Biochemist: The target is a DUF2285 domain-containing protein from Alphaproteobacteria, and the binder is an 87-residue minibinder.

Target sequence: MRRPYFDAPIADEAPISDQLTPYDEIHAIHYLILLDAEHDNVPWEDVAREALLIDPAKEPARARRAYETHLARARWMTNSGWRQLLQAKYVEGGA

Starting binder: MSKERAIADMAKGVKEARETGKLSSSNPAFFLLVFLMMYEDQIKEYFKDAKELEEFFKEIKELIEDEEELKDIEEVLKIAKKKYYGQ

Computed backbone of the complex, before any changes:
């Protein structure tokens, strides 16, 4: 019933790789949230606070970096990485 | 969550992304894949057989004009039918 990465927290930086990572499998929903928020012009501070759980008032540089890296990763996921996610989840190990 | 609610939420999300641009950089196949992942334990309850899942995907595809996006959605459907219903 539980996901394979039960205790993985939201990281300060999303992965930078041409390969899917376990972090991406856990946080795919956050990537969708970031893409939706970007398109709706939601201020990045609100996204960092609400979705990434980093307070931009207390830690502005940390919050901004988390936002920028996760949004970049979300773009990679929706453009191409989702194919690796589909393969990993439903063909090779999705049970 | 009821089957009707989950289906309505997913269909609304894809339609809104196309009509309003809320998910303008989001591939509909990626959205559908994440939906299947979020509700993995309930899929067979929501769609009792592969035909019901196909009918839901057909409703979503009717909102899509881009041929590449339609092909991507079919790829997700093909794998989901195999995973959940053995087809």
């Amino acid at each position: 019933m539980r996901r394979p990465y039960f205790d993985a927290p939201i990281a300060d930086e999303a992965p930078i790789s041409d390969q899917l990572t376990p972090y991406d499998e856990i946080h795919a929903i956050h990537y969708l949230i970031l893409l939706d928020a970007e398109h709706d012009n939601v201020p990045w501070e609100d996204v960092a606070r609400e979705a990434l759980l980093i307070d931009p008032a207390k830690e502005p540089a940390r919050a901004r970096r988390a936002y920028e890296t996760h949004l970049a990763r979300a773009r990679w996921m929706t453009n191409s990485g989702w194919r690796q996610l589909l393969q990993a989840k439903y063909v090779e190990g999705g049970a | 969550m009821s089957k009707e609610r989950a289906i309505a939420d997913m269909a609304k999300g894809v339609k809104e992304a196309r009509e309003t641009g809320k998910l303008s950089s989001s591939n509909p196949a990626f959205f559908l894949l994440v939906f299947l992942m979020m509700y993995e334990d309930q899929i067979k309850e929501y769609f009792k057989d592969a035909k019901e899942l196909e009918e839901f995907f057909k409703e979503i595809k009717e909102l899509i004009e881009d041929e590449e996006e339609l092909k991507d959605i079919e790829e997700v459907l093909k794998i989901a039918k195999k995973k959940y219903y053995g087809q």

Where is the site?

Structural biologist: On a mostly helical surface formed by target residues E25 to H39 and M77 to V91. All structures and binding outcomes here are computed, not measured. Mutations are in the binder, and each variant is compared with the parent, the best design so far.

Biochemist: Binder N27 touches target T78, V34 meets A28, I29 and L32, D72 pairs with R83, and I79 meets L86, Y90 and V91. Is N27K+V34R+D72E+I79E predicted to bind more strongly?

Structural biologist: No, it appears to bind more weakly. Binder R34 loses target A28, E72 loses the salt bridge, and E79 keeps only L86. Charges probably suit those hydrophobic patches poorly.

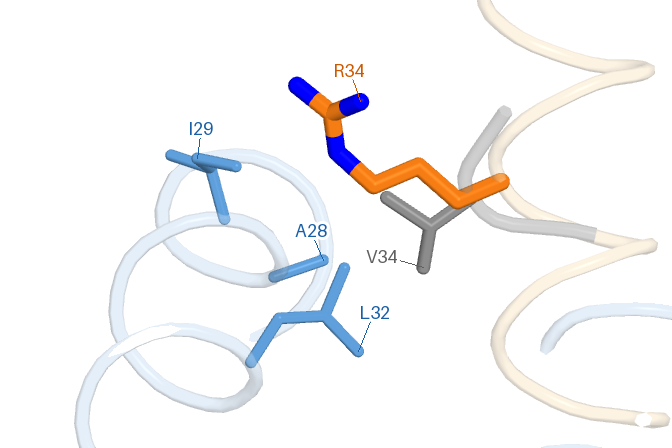
V34R beside target A28, I29 and L32, with the old side chain gray, the new orange and target residues blue. Throughout, dashed lines are the polar contacts of just the one model drawn; the text counts only contacts that most of the models share.

Biochemist: Binder K22 grazes target H39, S26 meets L35, M37 meets L85 and K89, and I79 reaches V91. Does K22N+S26A+M37Y+I79K weaken or strengthen the grip?

Structural biologist: Neither, the predicted grip is essentially unchanged. Binder Y37 trades target L85 for E25. Binder K79 loses target V91 but keeps L86 and Y90, perhaps through its hydrocarbon stem.

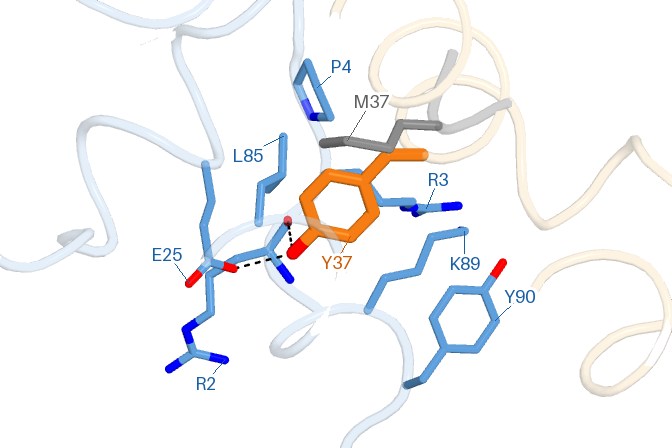
M37Y with target residues including E25, L85, K89 and Y90.

Biochemist: Binder F30 nestles among target A28, Y31, L32, M77, T78 and W82, and N27 has a backbone hydrogen bond to T78. Suppose K22N+N27Q+F30R+M37Y is introduced. What happens?

Structural biologist: Predicted binding falls sharply, and no reliable arrangement of the complex emerges. Burying arginine in the phenylalanine's pocket is a plausible cause, though it is not isolated.

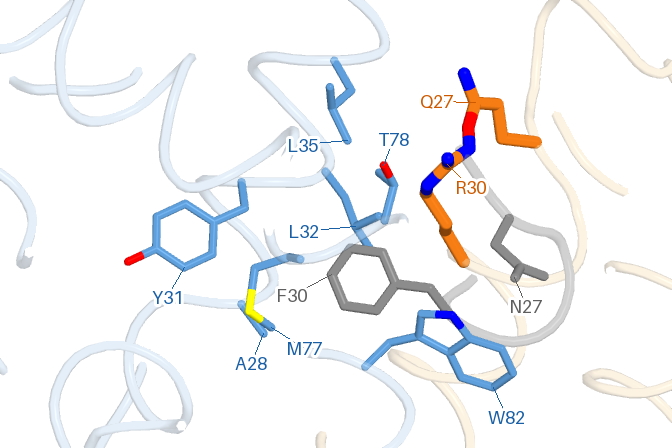
F30R+N27Q with target residues including L32, M77, T78 and W82.

Biochemist: Binder L23 brushes target H39, S25 skims L35, E38 and T78, and I79 covers L86, Y90 and V91. Would L23Y+S25N+I79V be a gain or a loss?

Structural biologist: A predicted gain, and this becomes the parent. Binder N25 rests against target L35 and hydrogen-bonds to E38, while binder V79 keeps isoleucine's partners and Y23 finds no stable one. The longer reach of asparagine's amide may help.

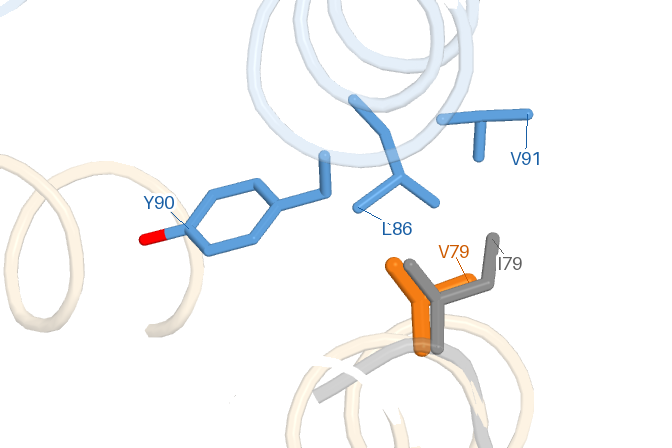
I79V beside target L86, Y90 and V91.

Biochemist: Binder A17 is off the interface, N27 meets target T78, A29 meets W82, and L33 meets W82, L85, L86 and Y90. Is A17Q+N27I+A29W+L33F predicted to bind more strongly?

Structural biologist: No, it appears far weaker, and the binder cannot be placed with confidence. Two larger rings may overcrowd the area around target W82.

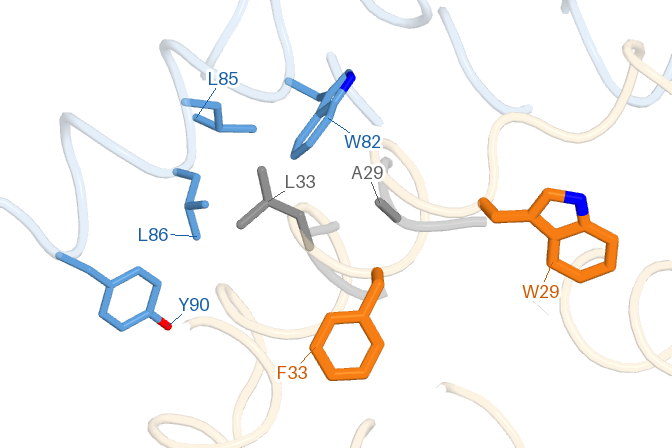
L33F+A29W beside target W82, L85, L86 and Y90.

Biochemist: Binder F30 and V34 share target A28 and L32, M37 touches Y5, L85 and K89, and Q42 has no steady partner. Does F30Y+V34K+M37R+Q42R weaken or strengthen the grip?

Structural biologist: It greatly weakens the predicted grip. Binder Y30 and R37 gain hydrogen bonds, but binder L36 loses its backbone bond to target Y90. Lysine at 34 puts charge against a nonpolar patch, as arginine does, which is probably costly.

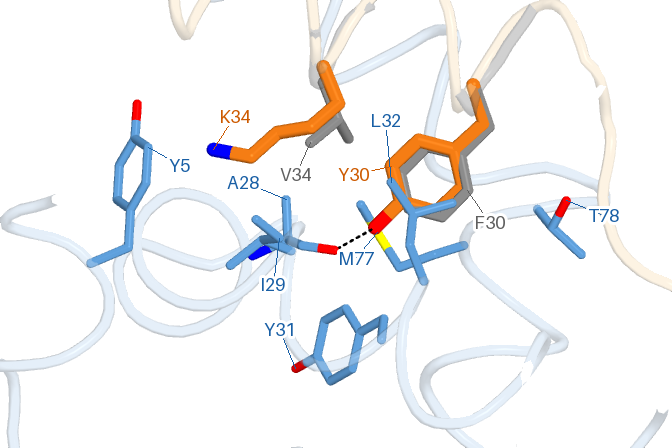
F30Y+V34K with target residues including A28, I29, L32 and M77.

Biochemist: Binder V34 sits on that patch, E40 forms a salt bridge with target R2, and L63 is off the interface. What would V34L+E40D+L63Y do to binding?

Structural biologist: Little change is predicted. Binder L34 keeps target A28, I29 and L32, while the shorter D40 loses R2. The patch seems to accept a slightly larger aliphatic group, and that salt bridge looks dispensable.

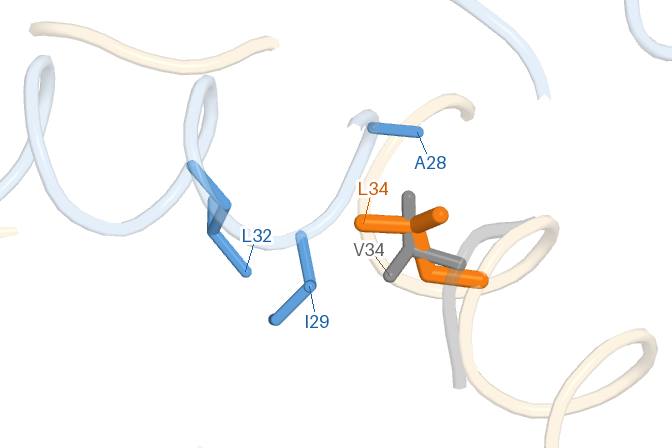
V34L beside target A28, I29 and L32.

Biochemist: Binder S26 grazes target T78, F30 fills its pocket, E40 pairs with R2, and E75 with R83. Would S26L+F30Y+E40Y+E75M be a gain or a loss?

Structural biologist: Neither one, as modelled. Binder Y30 hydrogen-bonds to the backbone of target A28, L26 reaches L32, and Y40 reaches Y90. These may offset losing both salt bridges and the bond to target E38. Tyrosine at 30 thus looks tolerable, shifting suspicion for the earlier loss toward its companions.

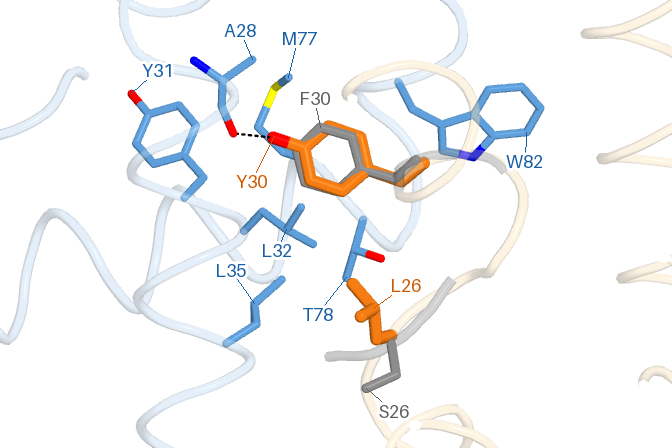
F30Y+S26L with target residues including A28, L32, T78 and W82.

Biochemist: Binder N25 bonds to target E38, S26 skims T78, M38 touches M1, Y5, F6 and I29, and D72 pairs with R83. Is N25L+S26Q+M38W+D72V predicted to bind more strongly?

Structural biologist: No, it appears much weaker. Binder W38 keeps most of methionine's partners, but L25 and Q26 make no lasting contact. The backbone bond to target T78 and both salt bridges to R83 vanish, so lost polar anchoring is a likely cause.

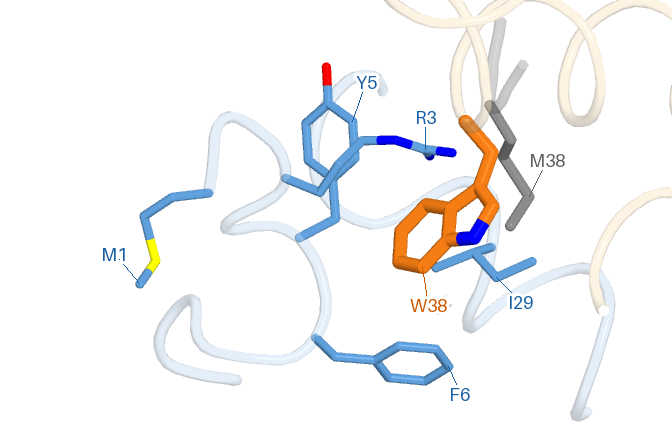
M38W beside target M1, R3, Y5, F6 and I29.

Biochemist: Binder S24 has no steady partner, F31 and V34 touch target L32, and E40 pairs with R2. Does S24A+F31V+V34L+E40D weaken or strengthen the grip?

Structural biologist: It strengthens the predicted grip and becomes the parent. Binder V31 only brushes target L32, while binder Y23 now reaches L32 and D36, and A24 meets H39. Removing the ring at 31 may let the loop settle closer. V34L+E40D also occurs in a neutral variant, which points toward S24A and F31V without separating them.

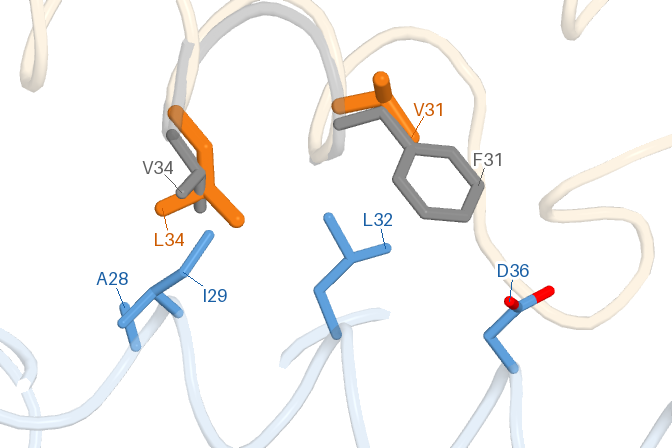
V34L+F31V beside target A28, I29, L32 and D36.

Biochemist: Binder R18, D41 and D49 lack stable contacts, while Y84 leans on and hydrogen-bonds to target Y90. Suppose R18F+D41E+D49S+Y84F is introduced. What happens?

Structural biologist: Binding is predicted to improve, so this is the new parent. Binder F84 still touches target Y90 without the hydroxyl, binder D40 now hydrogen-bonds to Y90, and G21 gains a backbone bond to H39. The other mutated residues stay off the target, so the contacts leave the cause unclear.

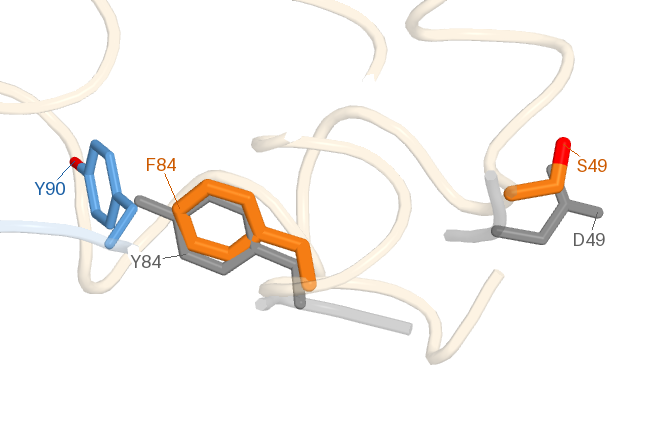
Y84F+D49S shown with target Y90.

Biochemist: Binder Y23 touches target L32 and D36, N27 bonds to T78, and E75 pairs with R83. Would Y23M+N27L+E75K be a gain or a loss?

Structural biologist: A large predicted loss. Binder K75 brings positive charge near target R83, M23 only grazes D36, and the loop's hydrogen bonds to target E38, H39 and T78 disappear. Repulsion and a loosened loop may both contribute.

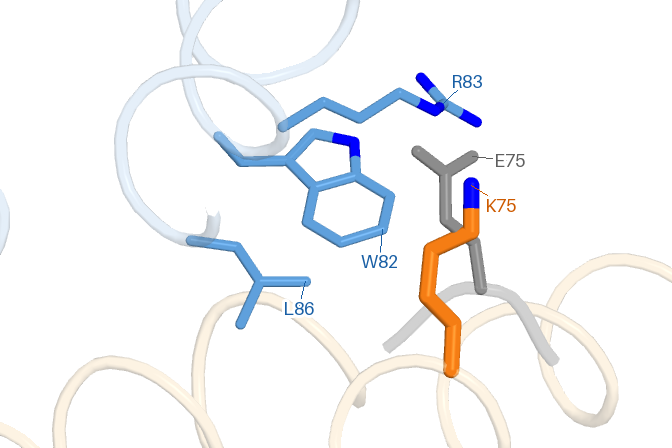
E75K beside target W82, R83 and L86.

Biochemist: Binder Y23 lies on target L32 and D36, while A29 and D72 both touch W82. Is Y23F+A29M+D72V predicted to bind more strongly?

Structural biologist: No, it appears far weaker. Binder F23 loses target D36, M29 stays on W82, and V72 trades W82 and the R83 salt bridge for L86. Both variants carrying D72V fare badly, suggesting the acid matters, though neither isolates it.

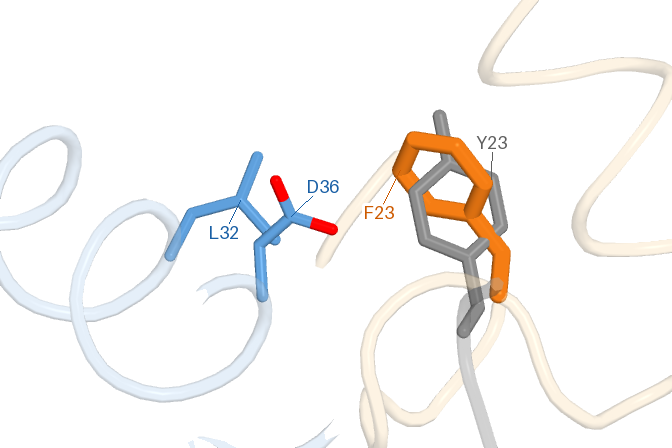
Y23F beside target L32 and D36.

Biochemist: Binder S26 skims target L32, F30 reaches A28 in its pocket, and D40 and V79 contact Y90. Does S26Q+F30L+D40V+V79L weaken or strengthen the grip?

Structural biologist: It weakens the predicted grip severely. Binder Q26 bonds to the backbone of target L32, but L30 loses A28, and V40 and L79 both lose Y90. Leucine may underfill the pocket while the hold on Y90 loosens.

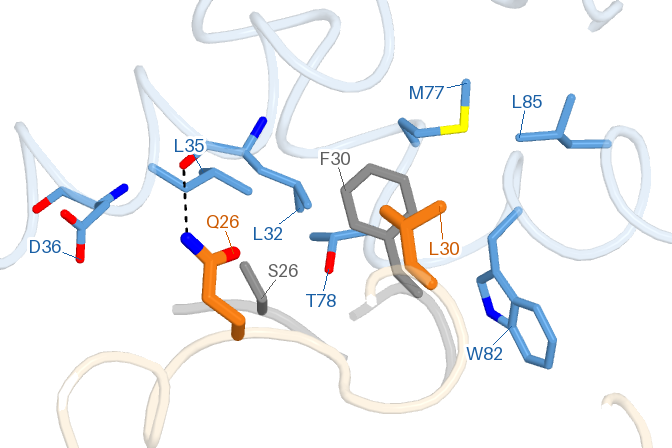
F30L+S26Q with target residues including L32, M77, T78 and W82.

Biochemist: Binder S26 and F30 sit as before, and M37 contacts target L85, K89 and Y90. What would happen with S26A+F30K+M37Y?

Structural biologist: Predicted binding drops steeply, with no dependable placement of the binder. S26A and M37Y occur in a neutral variant of an earlier parent, so lysine in the hydrophobic pocket is the main suspect.

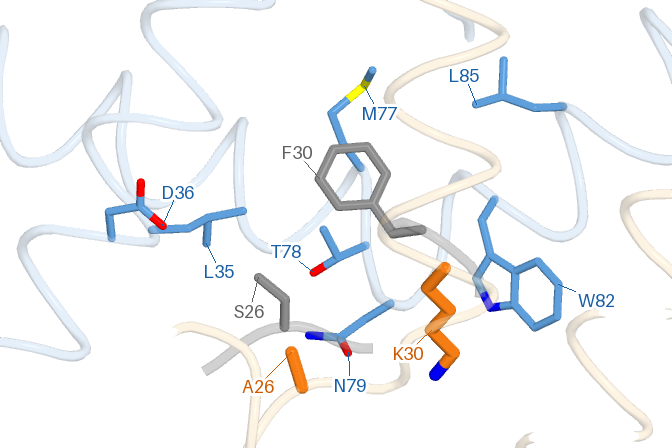
F30K+S26A with target residues including L35, M77, T78 and W82.

Biochemist: Binder L34 covers target A28, I29 and L32, V76 touches W82, and D40 and K83 contact Y90. Would L34W+D40F+V76M+K83I be a gain or a loss?

Structural biologist: A large computed loss. Binder W34 loses target A28 and F40 trades its Y90 bond for contact with G94, although binder M76 and I83 keep their partners. Tryptophan may be too bulky here.

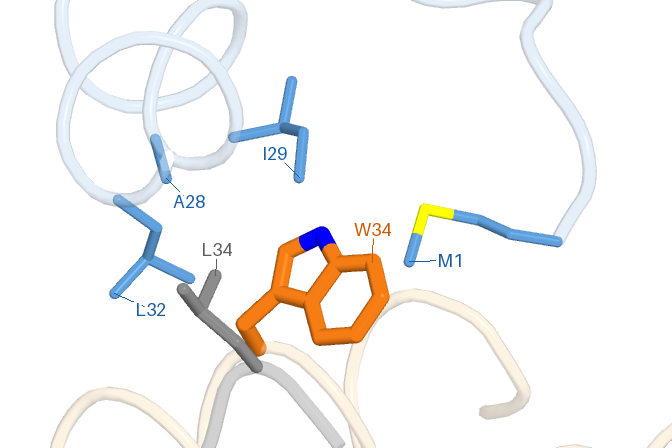
L34W beside target M1, A28, I29 and L32.

Biochemist: Binder E19 is off the interface, K22 grazes target D36 and H39, N25 bonds to L35 and E38, and V79 meets L86, Y90 and V91. Is E19K+K22V+N25P+V79I predicted to bind more strongly?

Structural biologist: No, it appears weaker. Binder I79 keeps the same partners, and P25 still touches target L35 and H39. Proline cannot donate asparagine's hydrogen bonds, which may explain the loss.

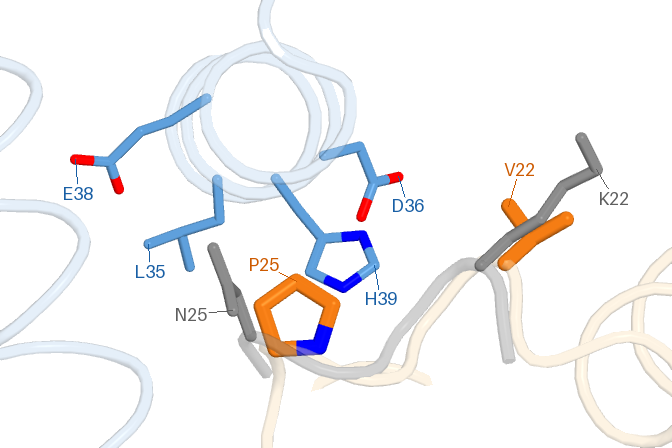
N25P+K22V beside target L35, D36, E38 and H39.

Biochemist: Which design is best overall?

Structural biologist: The one combining L23Y+S25N+I79V, S24A+F31V+V34L+E40D and R18F+D41E+D49S+Y84F. It is predicted to bind far better than the start, with a confidently modelled interface.

Final binder: MSKERAIADMAKGVKEAFETGKYANSNPAFVLLLFLMMYDEQIKEYFKSAKELEEFFKEIKELIEDEEELKDIEEVLKVAKKKFYGQ

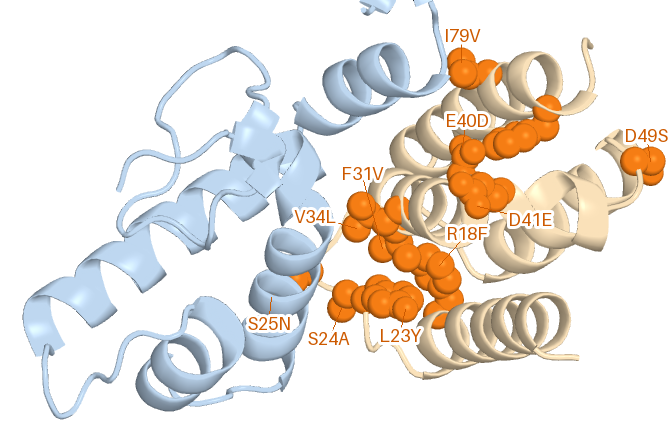
The final complex, with the target pale blue, the binder pale orange and side chains that differ from the start as orange spheres.

Biochemist: What does this target want from a binder?

Structural biologist: The mutations come in groups, so individual preferences are inferences. The predictions favor a hydrophobic face on the binder's second helix: an aromatic ring at 30 between target L32, M77 and W82, valine or leucine at 34, leucine at 33 and a small residue at 29. On the fourth helix, they favor valine at 79 against target L86, Y90 and V91.

Around that core, they favor acids at binder 72 and, less strictly, 75 facing target R83. They also favor a close-fitting binder loop with Y23, A24, N25 and N27, its asparagines hydrogen-bonding to target E38 and T78. They argue against positive charge at binder 30, 34 or 75, extra bulk at 29 and 33, tryptophan at 34, and nonpolar replacements at 25, 27 or 72.